Substitutions in a minibinder against a PAC domain-containing protein

The target is a PAC domain-containing protein from Pseudomonadota.

Target sequence: MAERIRTHDWSDTPLGPIEGWPQSLKTVVGMMVAAPNPMVLLWGQAGTLIYNDGYARFAGRRHPELLGMGAREGWPEIADFNDTNIRRALAGEAWSLKDQELTLDRRGSPEPTWLDLDYVPVGDESGRPAGLIVFVTETTDRVQAERRVREEAERQRQML

Starting binder sequence: SEELKKELEEFEKPVLNDFIKLVKNVFSNKNGEAGKKLLKRLFRAFVEYLQKYGEEAEEALKS

Here is the predicted structure of the unmutated complex.
């Protein structure tokens, strides 16, 4: 992702060309690209998307088109959810969600997913909140496995 | 060299300041075990960033 971010044409995005990016944005992008965990940045009111390799794998078929899109256009099936997330972050709020269910179209059709999500507001050079960084951990397999075990235990209980 | 040390200090100072702002944002809004977990993830990301920067600086000195 580092090379792809560096060579992407940002001039048509709300961010503008990289030469004009504030140091605060450059720092967060540098941290995000170095991290092994899936991470995505939503910058500004439009939630302009920048992300690392872990998130690119999570996004499936949506990558590489997501890069530089606004959050509403990039994930239309959860646009209202992300609008709320952006509003909270631009108000300076940090928060976490555990096993959040989201229906995403990342493989050609809608699929249910469960996610651990951590949201941290990112300030600009003025110190005001200007964006949102998100740590994403998919918990789908664990959530579904726990349901199967619970269903098996209930079935065994009824057989007694 | 002194040029390399000066360049590292000029890079590290604003980067450290930006990281401290992220940590403060977590402290002002989040408490308990969930806050500790988020801070651990932020610190891991930052440490990996500094390690990658240090490796790139060492490679540049060799060339």
């Amino acid at each position: 992702m580092a090379e792809r971010i560096r060579t992407h044409d940002w001039s048509d995005t709300p961010l503008g060309p990289i030469e004009g990016w504030p140091q605060s944005l450059k720092t967060v992008v540098g941290m995000m690209v170095a991290a092994p965990n899936p991470m995505v940045l939503l910058w500004g009111q439009a939630g302009t998307l920048i992300y690392n390799d872990g998130y690119a794998r999570f996004a499936g078929r949506r990558h590489p088109e997501l890069l530089g899109m606004g959050a509403r256009e990039g994930w239309p099936e959860i646009a209202d959810f992300n609008d709320t997330n952006i509003r909270r972050a631009l108000a300076g709020e940090a928060w976490s969600l555990k096993d959040q269910e989201l229906t995403l179209d990342r493989r050609g059709s809608p699929e249910p997913t469960w996610l651990d999500l951590d949201y941290v507001p990112v300030g600009d050079e003025s110190g005001r909140p200007a964006g949102l960084i998100v740590f994403v951990t998919e918990t789908t397999d664990r959530v579904q496995a726990e349901r199967r075990v619970r269903e098996e235990a209930e079935r065994q209980r009824q057989m007694l | 060299s002194e040029e390399l040390k000066k360049e590292l200090e000029e890079f590290e100072k604003p980067v450290l300041n930006d990281f401290i702002k992220l940590v403060k944002n977590v402290f002002s809004n989040k408490n308990g075990e969930a806050g500790k977990k988020l801070l651990k993830r932020l610190f891991r990301a930052f440490v990996e960033y500094l390690q990658k920067y240090g490796e790139e600086a060492e490679e540049a000195l060799k060339s």

All structures and binding effects described here are computed predictions, and none has been measured.

The first variant carries N29M, and the modelled interface improves. The starting design cannot be placed reliably on the target, whereas the variant settles with Met29, in the loop between the binder's two helices, against target Ala94 and Trp95. A flexible, nonpolar side chain probably covers this edge of the target's sheet better than the shorter asparagine. N29M enters the baseline, the best design so far.

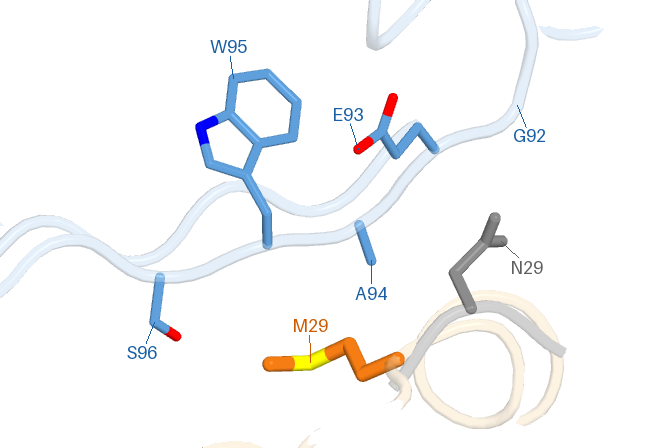
N29M near target Ala94 and Trp95, with the old side chain gray, the new one orange and target residues blue. The close-ups each come from a single predicted structure, whose polar contacts are dashed; the text follows the consensus of the predictions, so the two can differ.

With Y49Q, the modelled interface deteriorates sharply. Tyr49, in the binder's second helix, lies against Gly30 and Met31 of a target helix, and the glutamine variant has no dependable binding position. Glycine leaves an exposed patch of helix that a broad ring can plausibly cover better than a slender amide. Tyr49 stays.

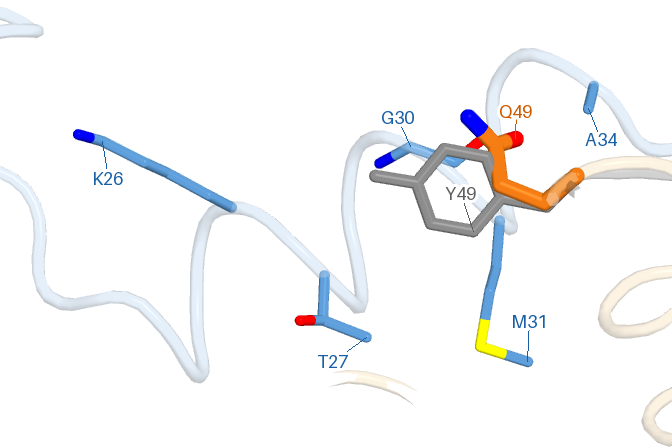
Y49Q laid onto the earlier design's pose, beside target Gly30 and Met31.

E48I leaves the modelled interface about the same. Binder Glu48, in the second helix, touches target Ala34, and isoleucine keeps that contact while reaching Pro36. Elsewhere, binder Ala45 meets target Met31, but binder Asp18 comes near the like-charged target Glu125. The added nonpolar surface brings no net benefit, and the baseline keeps glutamate.

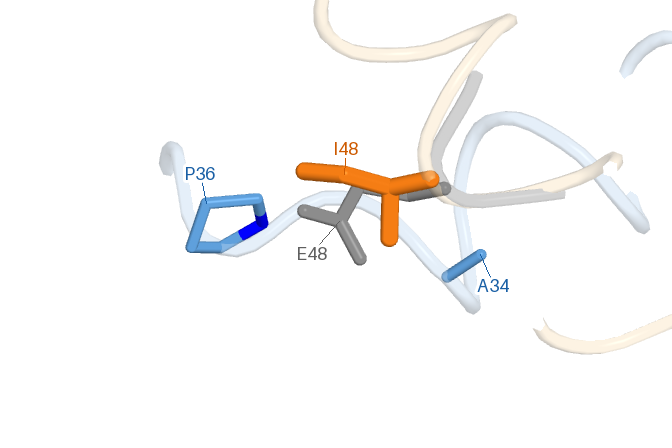
E48I with target Ala34 and Pro36.

Combining M29Q and A45L also has little effect on the modelled interface. In the binder's loop, Gln29 trades methionine's nonpolar contacts for hydrogen bonds to the backbone of target Gly92 and Ala94. In the second helix, Leu45 reaches target Met31, Met39 and Phe135, where alanine only grazes the surface. Binder Lys37 gains a salt bridge to target Asp118, but binder Phe19 and Leu22 lose Met31. Gains and losses may cancel, and neither substitution is kept.

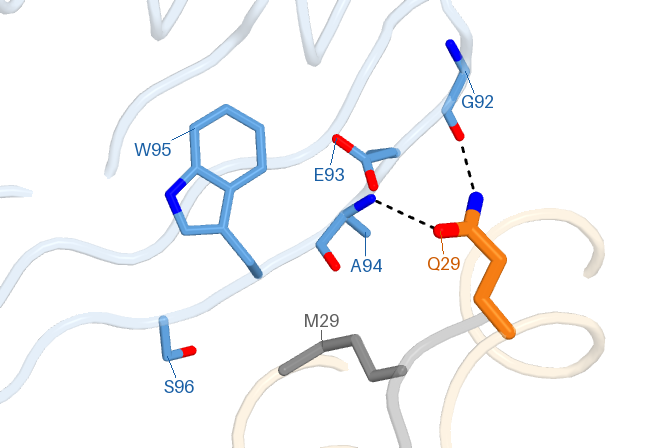
M29Q beside the target segment from Gly92 to Ser96.

The next variant introduces F19I, and the modelled interface deteriorates. Phe19, in the binder's first helix, rests on target Met31; with isoleucine, the placement of the binder becomes uncertain. Aromatic rings pair well with methionine, and a shorter, branched side chain may be unable to supply the same support. The baseline is unchanged.

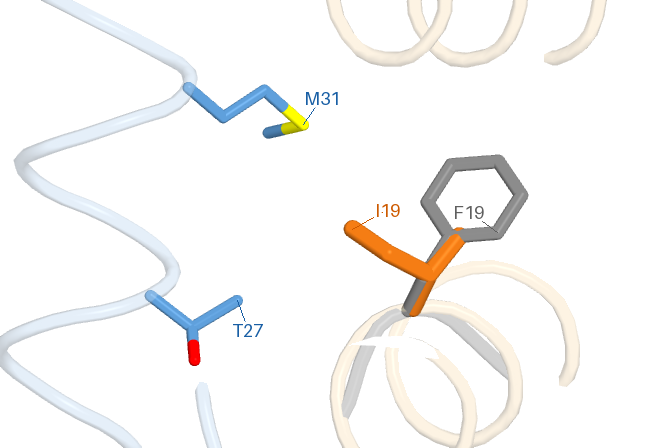
F19I with target Thr27 and Met31.

Under D18T and R41M together, the modelled interface holds roughly steady. In the binder's first helix, Thr18 still touches target Ser24 and Thr27 but lacks aspartate's hydrogen bond to Thr27. In the second, Met41 keeps target Phe135 and adds Asn37, giving up arginine's salt bridge to Asp118 and hydrogen bond to Thr137. These polar bonds appear dispensable in this combination, perhaps because water competes for them. The pair is not adopted.

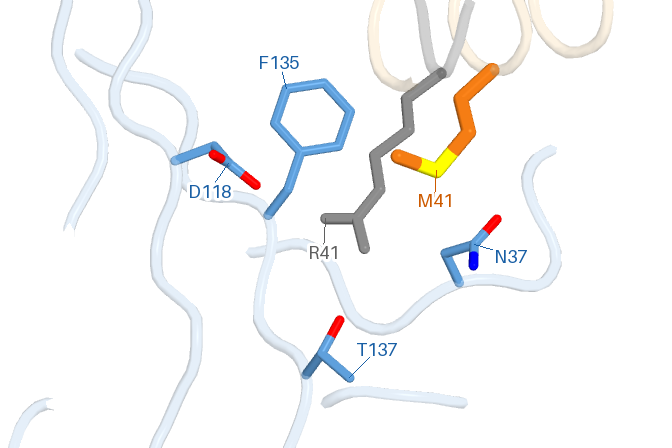
R41M among target Asn37, Asp118, Phe135 and Thr137.

F19L follows, and the modelled interface deteriorates. Binder Leu19 retains phenylalanine's contact with target Met31 and adds Thr27, while binder Ala45 gains Met31 and Glu48 loses target Ala34. These shifts do not clearly explain the decline. Since isoleucine also falls short, the size or flatness of the ring seems to matter beyond its nonpolar character, and Phe19 remains.

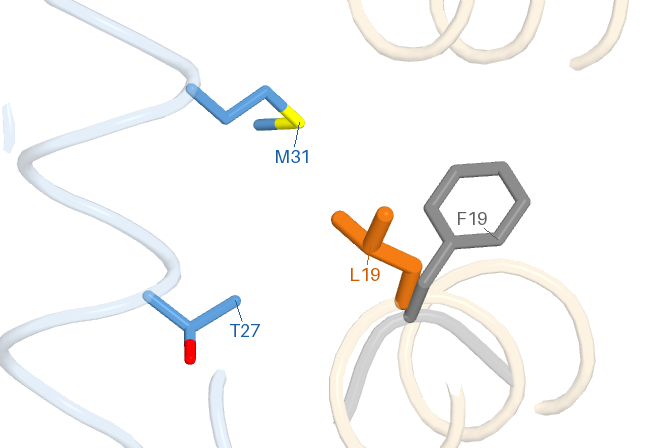
F19L beside target Thr27 and Met31.

On substitution G54R, the modelled interface improves greatly. Neither glycine nor arginine at this position in the binder's second helix makes a persistent target contact. Elsewhere, binder Val15 gains target Thr27 and binder Ala45 gains Met31, while binder Ser28 loses a hydrogen bond to the backbone of target Ala94. Glycine favors helices poorly, so arginine may act indirectly by steadying the helix that carries Tyr49. G54R joins N29M in the baseline.

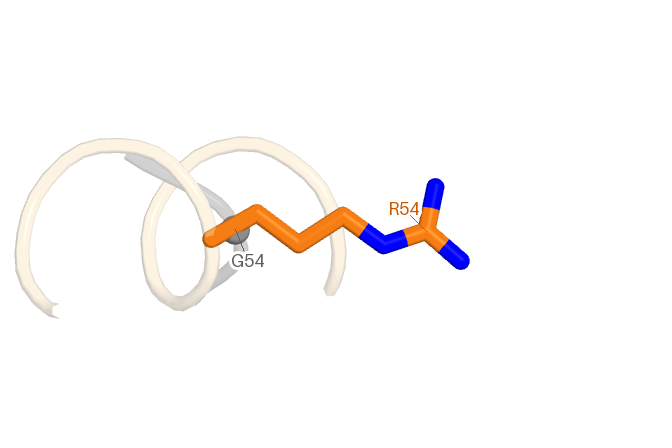
G54R, with no target residue close enough to be drawn.

When Y49Q is applied to this baseline, the modelled interface deteriorates severely. Binder Tyr49 now spans target Thr27, Gly30 and Met31, and without it the binder again lacks a well-defined position. Whatever Arg54 contributes does not make up for the loss of the ring, so tyrosine is retained.

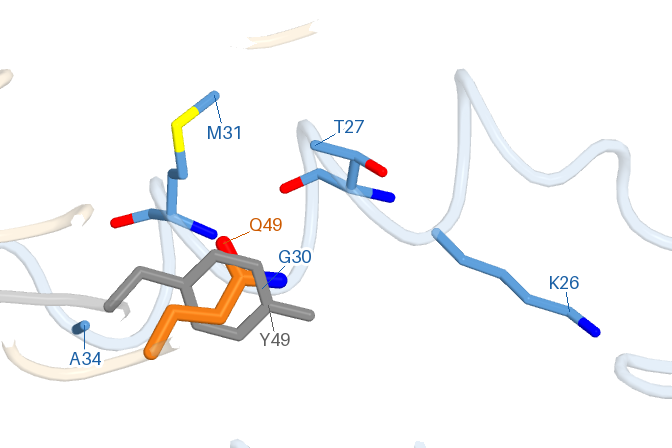
Y49Q facing target Thr27, Gly30 and Met31.

The variant with N25L shows a large deterioration of the modelled interface. Asn25, in the binder's first helix, lies against target Pro121 and hydrogen-bonds to its backbone; the leucine variant cannot be docked with confidence. Leucine is similar in size but cannot donate a hydrogen bond, which suggests that this polar contact helps align the helix with the target strand. Asn25 is kept.

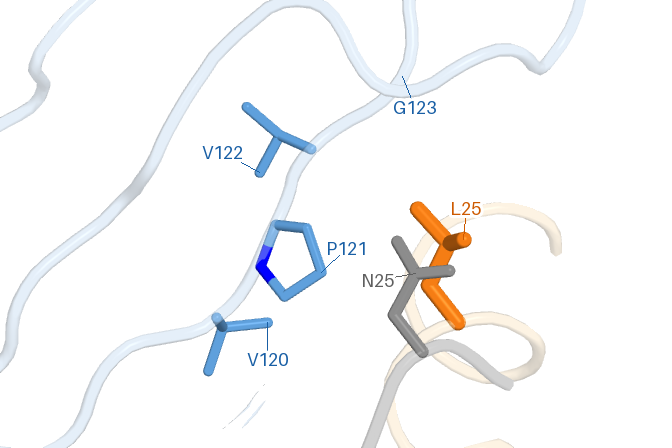
N25L next to the target strand from Val120 to Gly123.

L42E and E48P are introduced together, and the modelled interface deteriorates heavily. In the baseline, these second-helix residues touch target Phe135 and Ala34 respectively, but the variant finds no reliable arrangement. Glutamate would put a charge against an aromatic surface, and proline would interrupt the helix's backbone hydrogen bonding. Either could be responsible, and both are discarded.

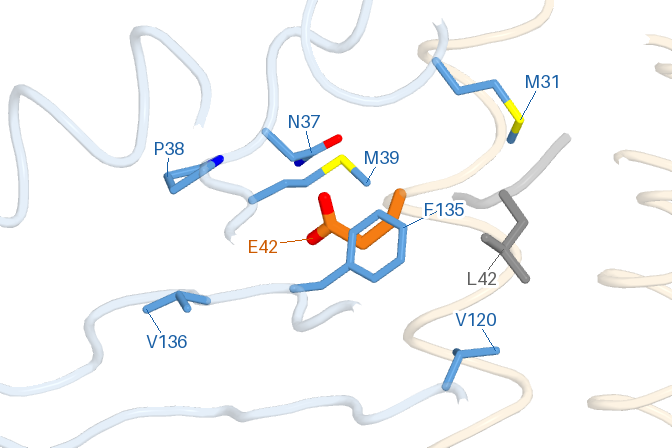
L42E laid onto the earlier design's pose, near target Met31, Val120 and Phe135.

With F46E and Y49M, the modelled interface deteriorates by a wide margin. Binder Phe46 and Tyr49, a turn apart in the second helix, both contact target Met31, and the prediction no longer settles on a binding mode once they are replaced. Removing both rings while adding a charge probably disrupts this nonpolar cluster, although the individual effects cannot be separated. The baseline stands.

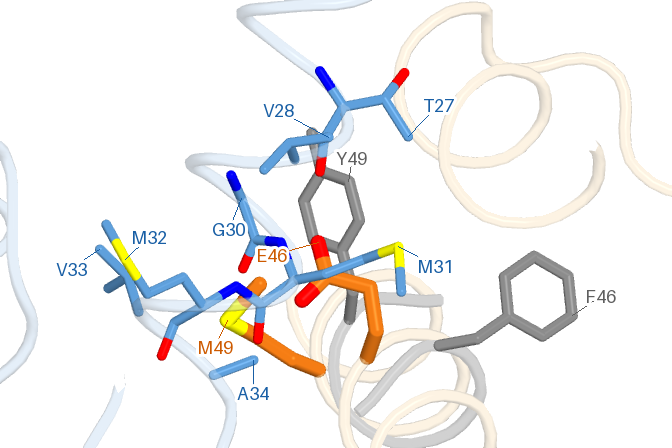
Y49M and F46E laid onto the earlier design's pose, along the target segment from Thr27 to Ala34.

The next substitution is D18E, for which the modelled interface deteriorates strongly. Binder Glu18 loses aspartate's hydrogen bond to target Thr27 and extends to Val28 and Met31. Binder Phe19 and Leu22 lose Met31, although Val15 gains it, and binder Pro14 loses target Gln23. Threonine lacks the same hydrogen bond and is tolerated alongside R41M, so the likelier cause is a longer, charged side chain intruding on nonpolar packing. Asp18 stays.

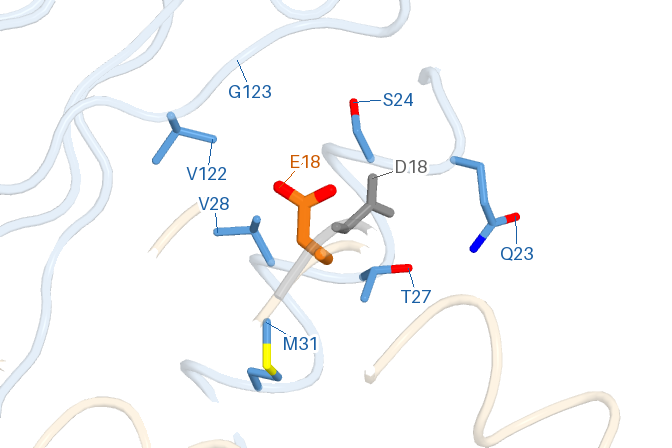
D18E with target Ser24, Thr27, Val28 and Met31.

A34D and K37R are tested as a pair, and the modelled interface improves. Early in the binder's second helix, Asp34 makes fuller contact with target Ser96 than alanine does. Where lysine has no lasting partner, Arg37 forms a hydrogen bond to target Ser96 and a salt bridge to Asp118. Binder Leu22 also gains target Val28 and Ile133. Arginine's broad charged group appears well suited to these polar sheet residues, but neither substitution can be credited alone. Both enter the baseline.

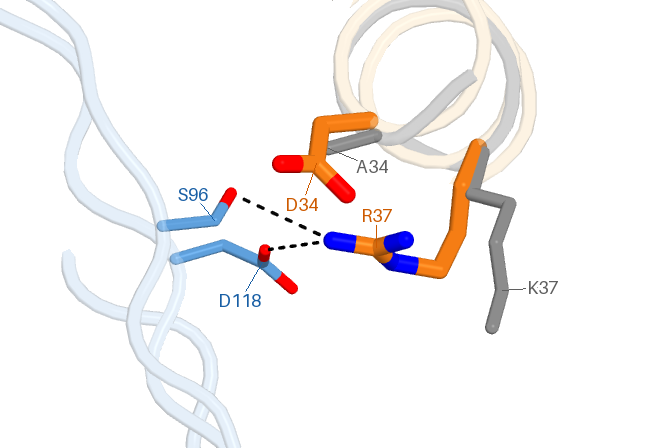
K37R and A34D with target Ser96 and Asp118.

Y49Q is made on the updated baseline, and the modelled interface deteriorates markedly. Removing the binder tyrosine that covers target Thr27, Gly30 and Met31 once more leaves the complex poorly defined. The added polar contacts on the sheet evidently cannot replace this contact on the target helix, and Tyr49 remains.

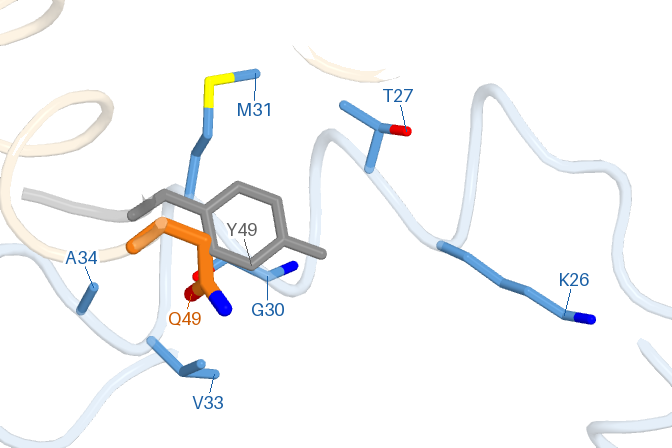
Y49Q near target Thr27, Gly30, Met31 and Ala34.

For L42Y with A45L, the modelled interface deteriorates substantially. Binder Tyr42 keeps leucine's contacts with target Val120 and Phe135, while Leu45 exchanges alanine's contact with Met31 for Ala35, Met39 and Phe135. In the other helix, binder Pro14 loses target Gln23 and Leu22 loses Ile133. Because Leu45 is tolerated alongside M29Q, crowding by the tyrosine or by the two larger residues together is a plausible cause. Neither is carried forward.

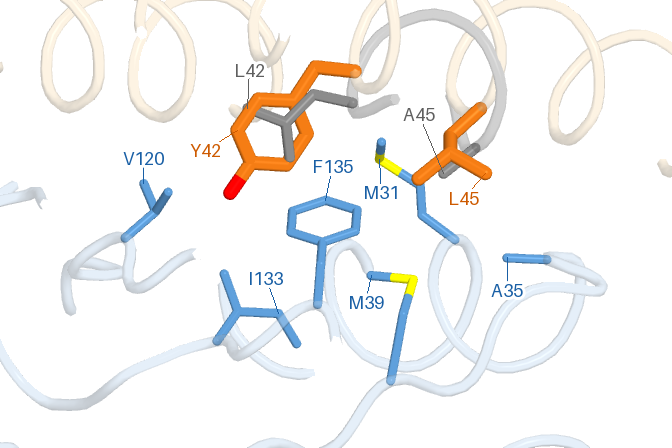
A45L and L42Y among target Met31, Ala35, Met39, Val120 and Phe135.

With V15A, the modelled interface deteriorates. Val15, in the binder's first helix, sits against target Thr27, which alanine scarcely reaches, and binder Leu22 also loses target Ile133. New hydrogen bonds from binder Arg41 to target Thr137 and from binder Lys52 to the backbone of target Ala34 do not compensate. Valine's extra bulk probably helps seat the helix, and it is retained.

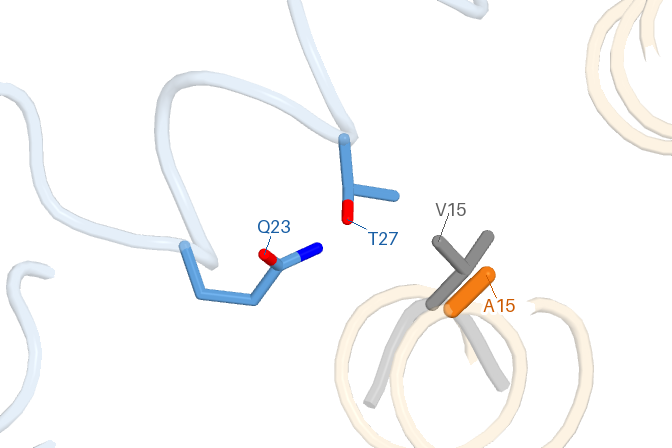
V15A beside target Gln23 and Thr27.

L22F is made in the same helix, and the modelled interface deteriorates steeply. Binder Leu22 fits among target Val28, Met31, Val122 and Ile133, where the target's helix meets its sheet. Phenylalanine keeps these contacts except for Ile133. The rigid ring probably fits this recess less well than leucine's branched tip, and the substitution is not kept.

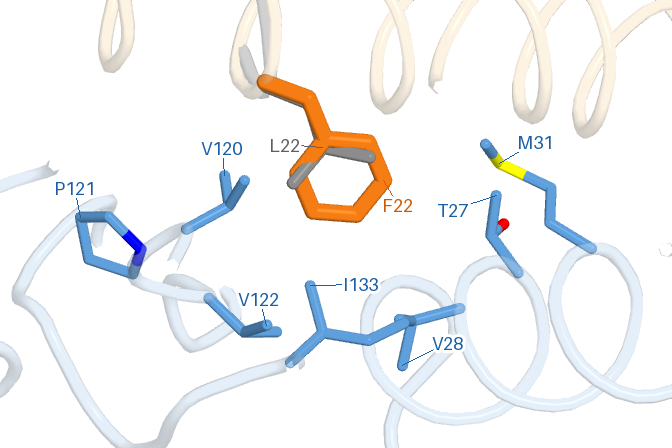
L22F among target Val28, Met31, Val122 and Ile133.

The best design overall carries N29M, A34D, K37R and G54R. Its modelled interface is far better than that of the starting design and is predicted with confidence.

Final binder sequence: SEELKKELEEFEKPVLNDFIKLVKNVFSMKNGEDGKRLLKRLFRAFVEYLQKYREEAEEALKS

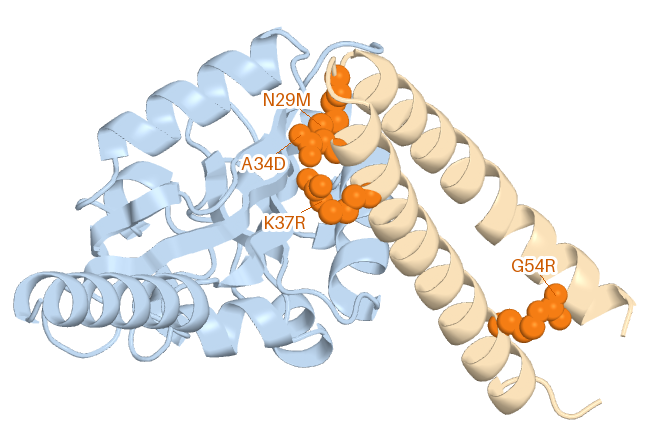
The whole final complex, with the target pale blue, the binder pale orange and the side chains that differ from the start as orange spheres.

For this target, the predictions favor a closely fitted nonpolar surface around its Met31. On the binder, that means aromatic rings at Phe19 and Tyr49, leucine at position 22 and valine at position 15 against target Thr27. Binder Phe46, on target Met31, and Leu42, on target Val120 and Phe135, also seem worth preserving, although they are changed only in pairs. Along the target's sheet, the predictions favor binder Asn25 bonding to the Pro121 backbone, Met29 against Ala94 and Trp95, and Asp34 with Arg37 facing Ser96 and Asp118. Away from the contact surface, they prefer arginine to glycine at binder position 54, possibly for helix stability.

Binder position 48 accepts isoleucine, and positions 18 and 41 jointly accept threonine and methionine, without predicted gain. The changes to avoid are removing the rings at positions 19 and 49, shrinking Val15, replacing the Asn25 amide with leucine, and enlarging Asp18 or Leu22. With less certainty, the predictions also argue against charges in the nonpolar cluster, proline within the second helix, and added bulk at positions 42 and 45 together.